Designing a minibinder against a plant Sin3-associated polypeptide

The target is the 18 kDa Sin3-associated polypeptide from Euphyllophyta, or possibly one domain of it. The site combines a loop with exposed backbone and an adjoining patch of strands, and the binder is a helical protein of 78 residues.

Target sequence: MSDGGKRQGGRALPPPPRGPPPPPPSRPRLEPVDREKTCPLLLRVFTKIGGHHSMEDFAVRGKEPKDEVQIYTWKDATLRELTDLVKEVAPAARRRNAKLSFAFVFPDKNGRFKVQEVGKTLSYGNGRLDDGKALAELGFEIGDYLDVAIV

Starting binder: ESFIEKQLKEFLEQVIKSEVDREFMAVFIDWFERNSKKFLKDDPKELKKAEKYIKLLKKAKKTFKRDKVIELLKKLLQ

Folding the sequences together gives this model.
């Protein structure tokens, strides 16, 4: 589907073919995005081995962590789709037993950035954990960053 | 809401709320041009409008000043 972005972008639904699909996980009524009729969004993704970045790492605008990757995707992108995109650019995420923790980074009402964990996947997850949860379902808002802990 | 208006509104939201750079603006313009040709092929008036807007967006991208991009998008959406 769509492979937008200067590095690599998200792929549109439907998901790639596999064996018979499991029942979809329970989730809110999220209508799929028509990716040909919806402007892609810019997602700033920060990765860190061993744990999430701290709030202090985002405290000064313009001085965010340097391990940033920009991904172009849509709000219906699942954590599985994002995991596969991160694996394309972060070798640590391709380890057989790697586990990814996803957090949204956003300012609170006082302007202090928060790092809020929203889900987890396995590098080779095969539909487990939070693979099927989409950005919009997890409360993503335009302007949020994505912090990815690779453990 | 027309295809053009929807896309410009969504892009404007990102320019306002995200740290959009020249490179993402180029991605948007290429995406918008491709999909305008596809979805507006049977509406010559709207296709010409899209082509005009794409030309203006390409010009604004060359110098890429966030405030000027916002001004342009708001003008096109009036």

On the target, the loop runs from Arg35 to Pro40, and the strands contribute Leu41, Leu42, Arg44, Gln70, Tyr72 and Tyr145, with Arg11, Arg61 and Ile142 in other loops. All structures and binding effects here are computed estimates, not measurements. Each design mutates the best binder so far, the incumbent, and is compared with it.

The predicted verdict on Lys17 to Gly with Val27 to Ala is greatly reduced binding. Lys17, in helix 1, rests against target Ile142, and Val27, in helix 2, against target Tyr72. The variant cannot be placed reliably, so its contacts are unknown. Both mutations remove packing surface, and glycine may also loosen the helix.

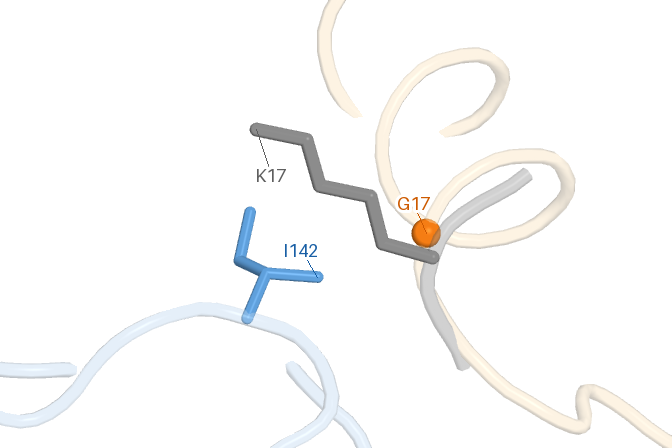
Lys17 to Gly near target Ile142, with the old side chain gray, the new one orange and target residues blue. Throughout, dashed lines are the polar contacts of just the one model drawn; the description keeps to bonds found in a majority of the models.

If you mutate Glu10 to Lys in helix 1, predicted binding goes down. The glutamate hydrogen-bonds to the backbone of target Cys39, whereas lysine only lies against Thr38 and Cys39. Binder Lys6 also loses its bond to the target Lys37 backbone, suggesting a looser hold on the loop.

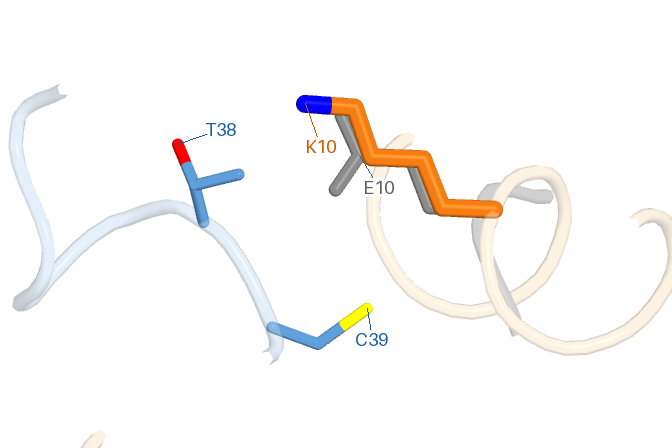
Glu10 to Lys beside target Thr38 and Cys39.

For Glu19 to Asp with Asp21 to Asn, both in the loop after helix 1, the computed consequence is a gain in binding. Asp19 keeps the salt bridge to target Arg44 and the hydrogen bond to Tyr145. It gives up Arg61 in this model but avoids the like charge of target Glu64. Asn21 turns a glancing contact with target Gln70 into a hydrogen bond. Either could be responsible, and both enter the incumbent.

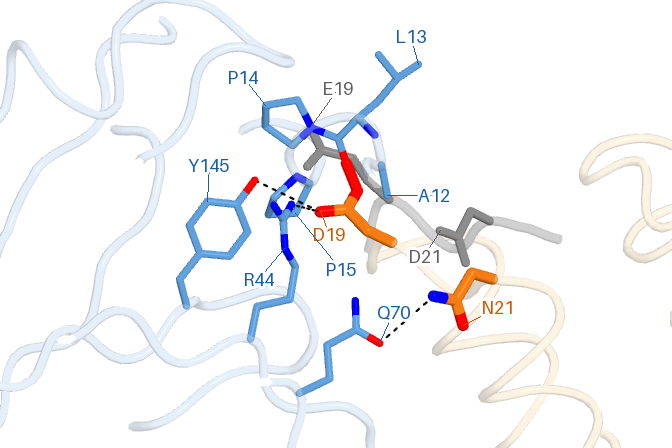
Glu19 to Asp and Asp21 to Asn, with target residues including Arg44, Gln70 and Tyr145.

Put simply, Glu23 to His in helix 2 is predicted to make the binder stick less tightly. Glutamate only grazes target Gln70 and Tyr72 here, while histidine hydrogen-bonds to Tyr72. That looks helpful, so the contacts don't explain the loss.

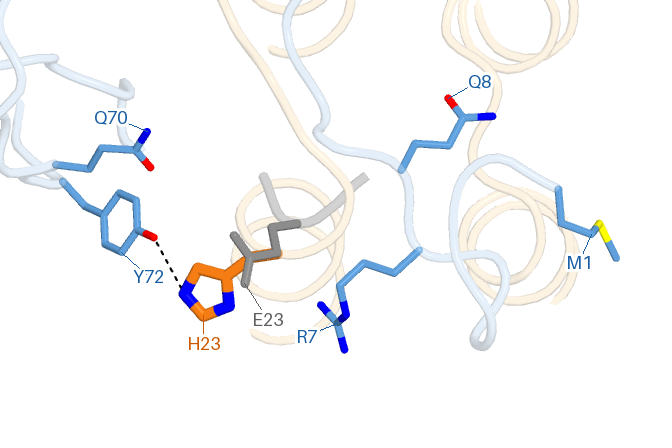
Glu23 to His, with target residues including Gln70 and Tyr72.

The Phe39 to Asn variant's predicted affinity increases. The helix 2 phenylalanine leans on target Glu36 and Lys37. Asparagine keeps the Lys37 contact and hydrogen-bonds to the Glu36 backbone, so a small amide probably suits this charged stretch better than a ring. Although binder Glu10 and Phe11 let go of target Cys39, this design becomes the incumbent.

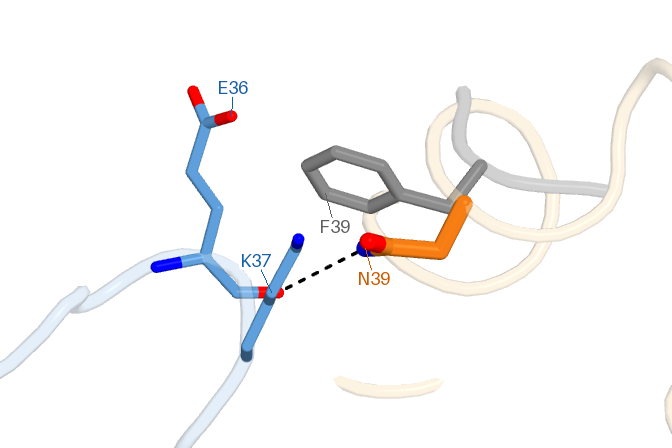
Phe39 to Asn beside target Glu36 and Lys37.

With Phe28 to Leu in helix 2, the modelled interaction suffers. The ring sits against target Cys39, but leucine merely brushes Cys39 and Pro40, presumably lacking the reach. Helix 1 gains contacts with Cys39, yet its Lys6 and Gln7 lose their bonds to the target Lys37 backbone.

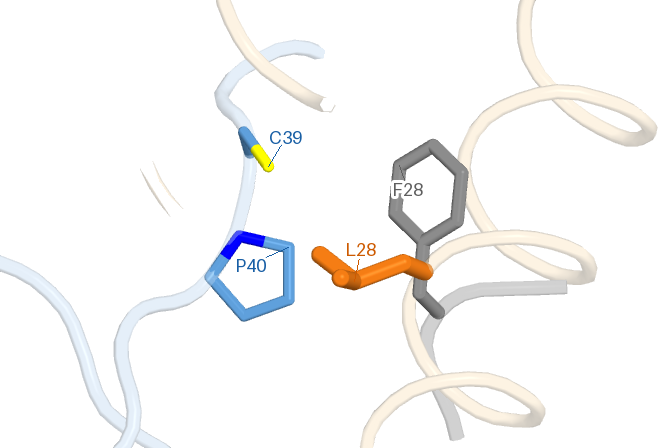
Phe28 to Leu beside target Cys39 and Pro40.

The predicted verdict on Gln7 to Ala in helix 1 is improved binding. Glutamine hydrogen-bonds to the backbone of target Lys37 and Cys39, while alanine hardly reaches Cys39. However, binder Phe3 now meets Lys37, and Glu10 and Phe11 recover their Cys39 contacts. The small, helix-friendly residue may let its neighbours settle better. Ala7 joins the incumbent.

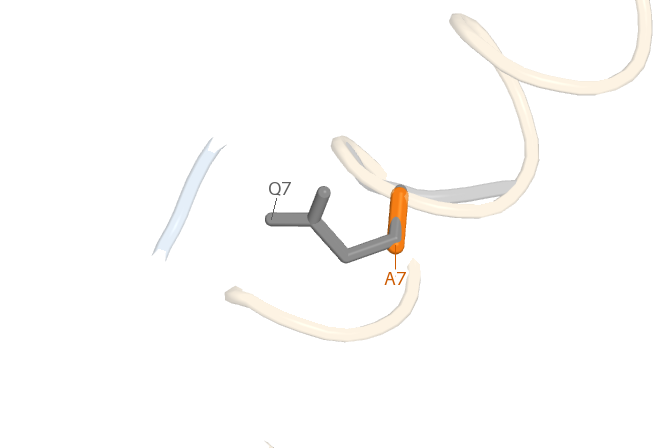
Gln7 to Ala, with the old binder laid onto the new pose and no target residue close enough to draw.

If you change Phe3 to Leu in helix 1, expected binding falls. Both side chains touch target Lys37, though a ring may cover the lysine's hydrocarbon stem better. Elsewhere, binder Asn39 loses its contact with Lys37, while binder Lys38 gains one with target Glu36.

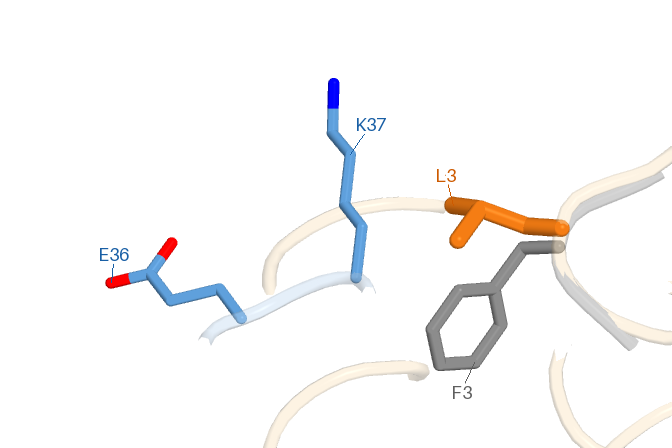
Phe3 to Leu near target Glu36 and Lys37.

Asp19 to Gly with Phe24 to Ile brings a large computed loss of binding. In the incumbent, Asp19 pairs with target Arg11, Arg44 and Arg61 and hydrogen-bonds to Tyr145, all of which glycine forfeits. In helix 2, Ile24 keeps target Leu42 and Tyr72 but misses Pro40 and Leu41, which the ring covers. Either loss could matter.

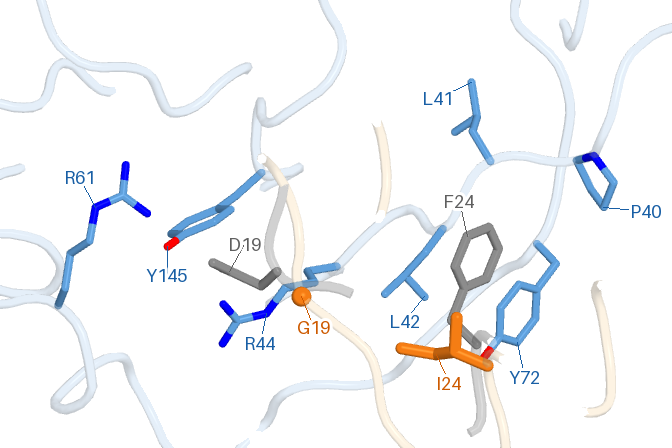
Asp19 to Gly and Phe24 to Ile, with target residues including Leu42, Arg44, Arg61 and Tyr72.

Gln14 to Met with Asn35 to Arg is predicted to make the binder stick far less tightly. From helix 1, Gln14 hydrogen-bonds to the backbone of target Pro40 and Leu42. Methionine fits against the same region but cannot replace those bonds. The new arginine in helix 2 adds a salt bridge to target Glu36, which asparagine only touches. The lost backbone bonds are a plausible cause, though neither mutation is tested alone.

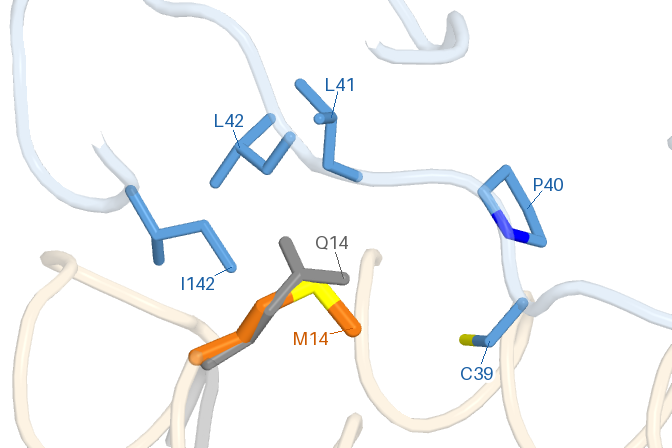
Gln14 to Met with target Cys39, Pro40, Leu41, Leu42 and Ile142.

The Phe24 to His variant's predicted affinity is roughly maintained. Histidine keeps target Leu42, drops Pro40, Leu41 and Tyr72, and hydrogen-bonds to the Leu43 backbone. Binder Phe11, Gln14 and Val27 also pick up Leu42, which may help compensate. The incumbent keeps Phe24.

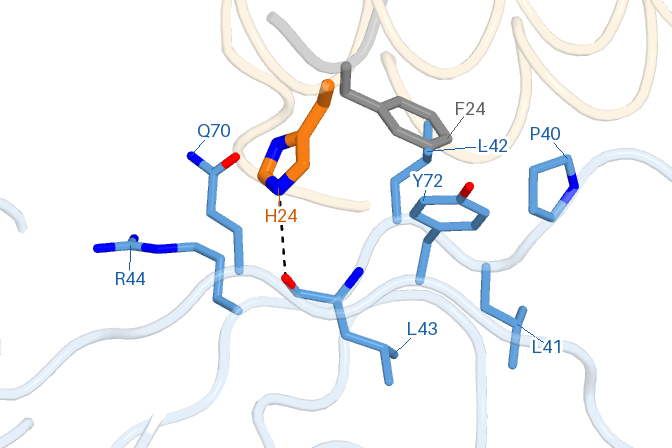
Phe24 to His, with target residues including Leu42, Leu43 and Tyr72.

With Lys17 to Leu and Asn35 to Ile, the modelled interaction suffers badly. Leu17 retains target Ile142 and adds Pro16, and Ile35 touches target Glu36 as asparagine does. Binder Glu23 loses the hydrogen bond to target Tyr72 that it has in this incumbent, and Asn39 leaves target Lys37. These small shifts don't readily explain so large a drop.

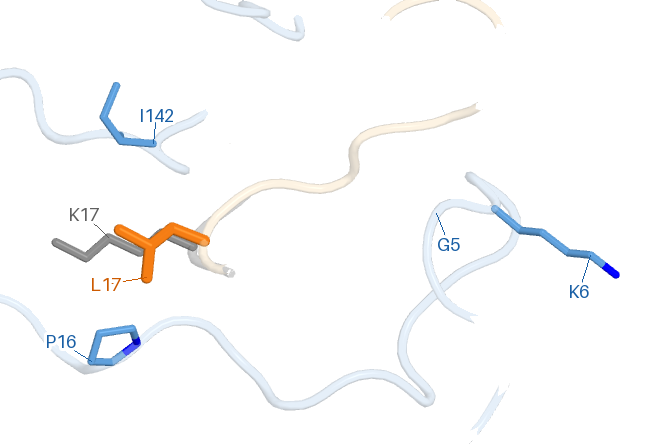
Lys17 to Leu, with target residues including Pro16 and Ile142.

The predicted verdict on Phe11 to Trp with Val20 to Tyr is reduced binding. In helix 1, the bigger ring contacts target Cys39 just as phenylalanine does. In the loop, valine skims target Leu42, while tyrosine finds no lasting partner. The extra bulk seems to buy nothing, and binder Glu23 loses its bond to target Tyr72.

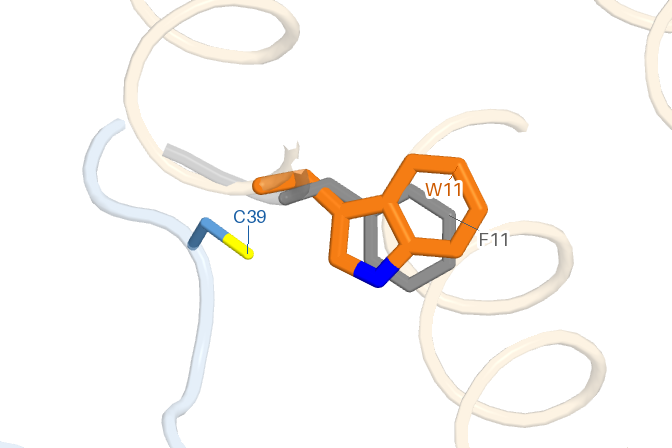
Phe11 to Trp beside target Cys39.

If you combine Glu10 to Tyr with Asn35 to His, predicted binding drops sharply. Tyr10 spreads over target Thr38, Cys39 and Ile142 but lacks the bond to the Cys39 backbone, and binder Lys6 loses its bonds to target Lys37 and Thr38. His35 gains a bond to the target Glu36 backbone. The pattern resembles Glu10 to Lys, though His35 may share the blame.

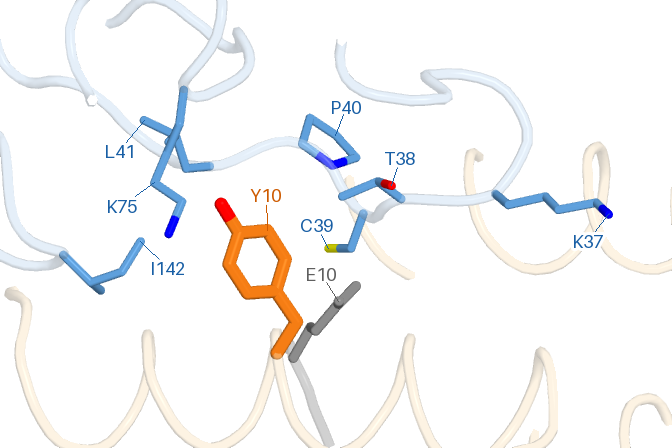
Glu10 to Tyr, with target residues including Thr38, Cys39 and Ile142.

Leu56 to Lys makes little difference to computed binding. Neither residue has a consistent target contact from this spot in helix 3, which probably explains the tolerance. The incumbent stands.

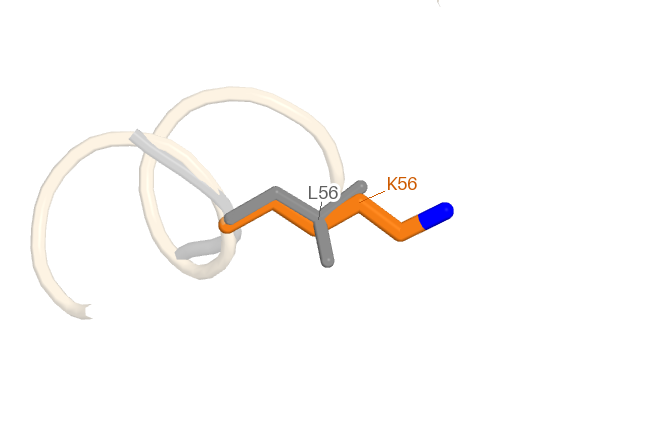
Leu56 to Lys, with no target residue near enough to draw.

Put simply, Trp31 to Asp is expected to make the binder stick much less tightly. From helix 2, tryptophan lies along target Lys37 through Pro40 and hydrogen-bonds to the backbone of target Arg35. Aspartate retains only Pro40. Since this is a lone mutation, it is good evidence that the broad ring anchors the target loop.

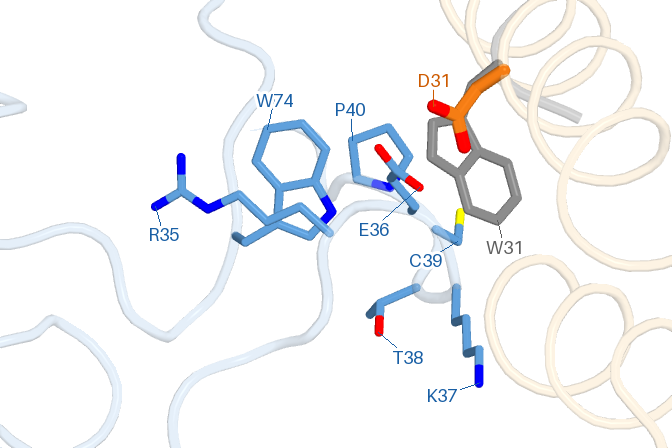
Trp31 to Asp beside target Arg35 through Pro40 and Trp74.

The predicted affinity of the Ser18 to Trp and Asp19 to Tyr variant decreases steeply. Serine only skirts target Ile142 and Gly143, while Trp18 rests on Arg44, Gly143 and Tyr145. Tyr19, however, loses the salt bridges and the bond to target Tyr145. Added aromatic surface apparently cannot replace charge pairing, although the two effects aren't separated.

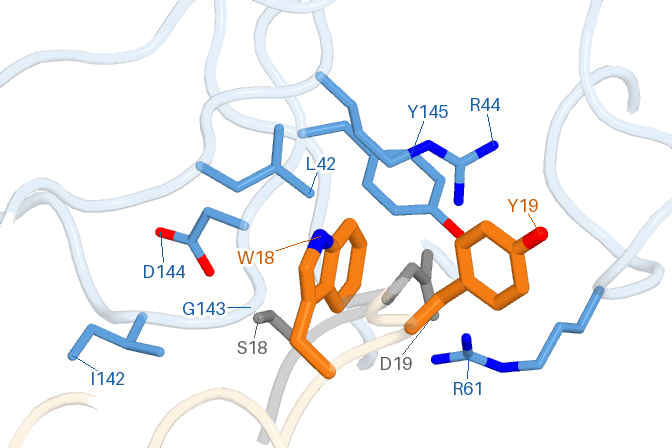
Ser18 to Trp and Asp19 to Tyr, with target residues including Arg44, Arg61, Gly143 and Tyr145.

The best design carries Gln7 to Ala, Glu19 to Asp, Asp21 to Asn and Phe39 to Asn. It has a confidently modelled interface and is predicted to bind far better than the start.

Final binder: ESFIEKALKEFLEQVIKSDVNREFMAVFIDWFERNSKKNLKDDPKELKKAEKYIKLLKKAKKTFKRDKVIELLKKLLQ

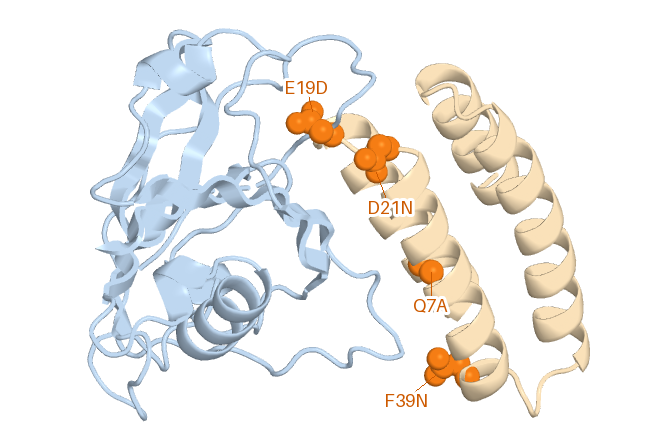
The final complex, with the target pale blue, the binder pale orange and side chains that differ from the start as orange spheres.

For this target, the predictions favor aromatic cover over the Arg35 to Pro40 loop, above all binder Trp31, supported by Phe3 and Phe28. They also favor polar side chains that hydrogen-bond to exposed target backbone, namely Lys6, Glu10, Gln14 and Asn39, with a small residue at binder position 7. The target's arginine cluster appears to want a short acid at position 19, though that evidence, like the case for Gln14 and Asn21, comes from paired mutations. Position 24 accepts Phe or His against target Leu42.

The predictions argue against shrinking the rings over the loop, replacing Glu10 or Glu23, removing the charge at 19, or adding bulk just to gain contact. Lys17 and Asn35 are safest kept, since every design changing them is predicted to bind much worse, albeit always alongside another mutation.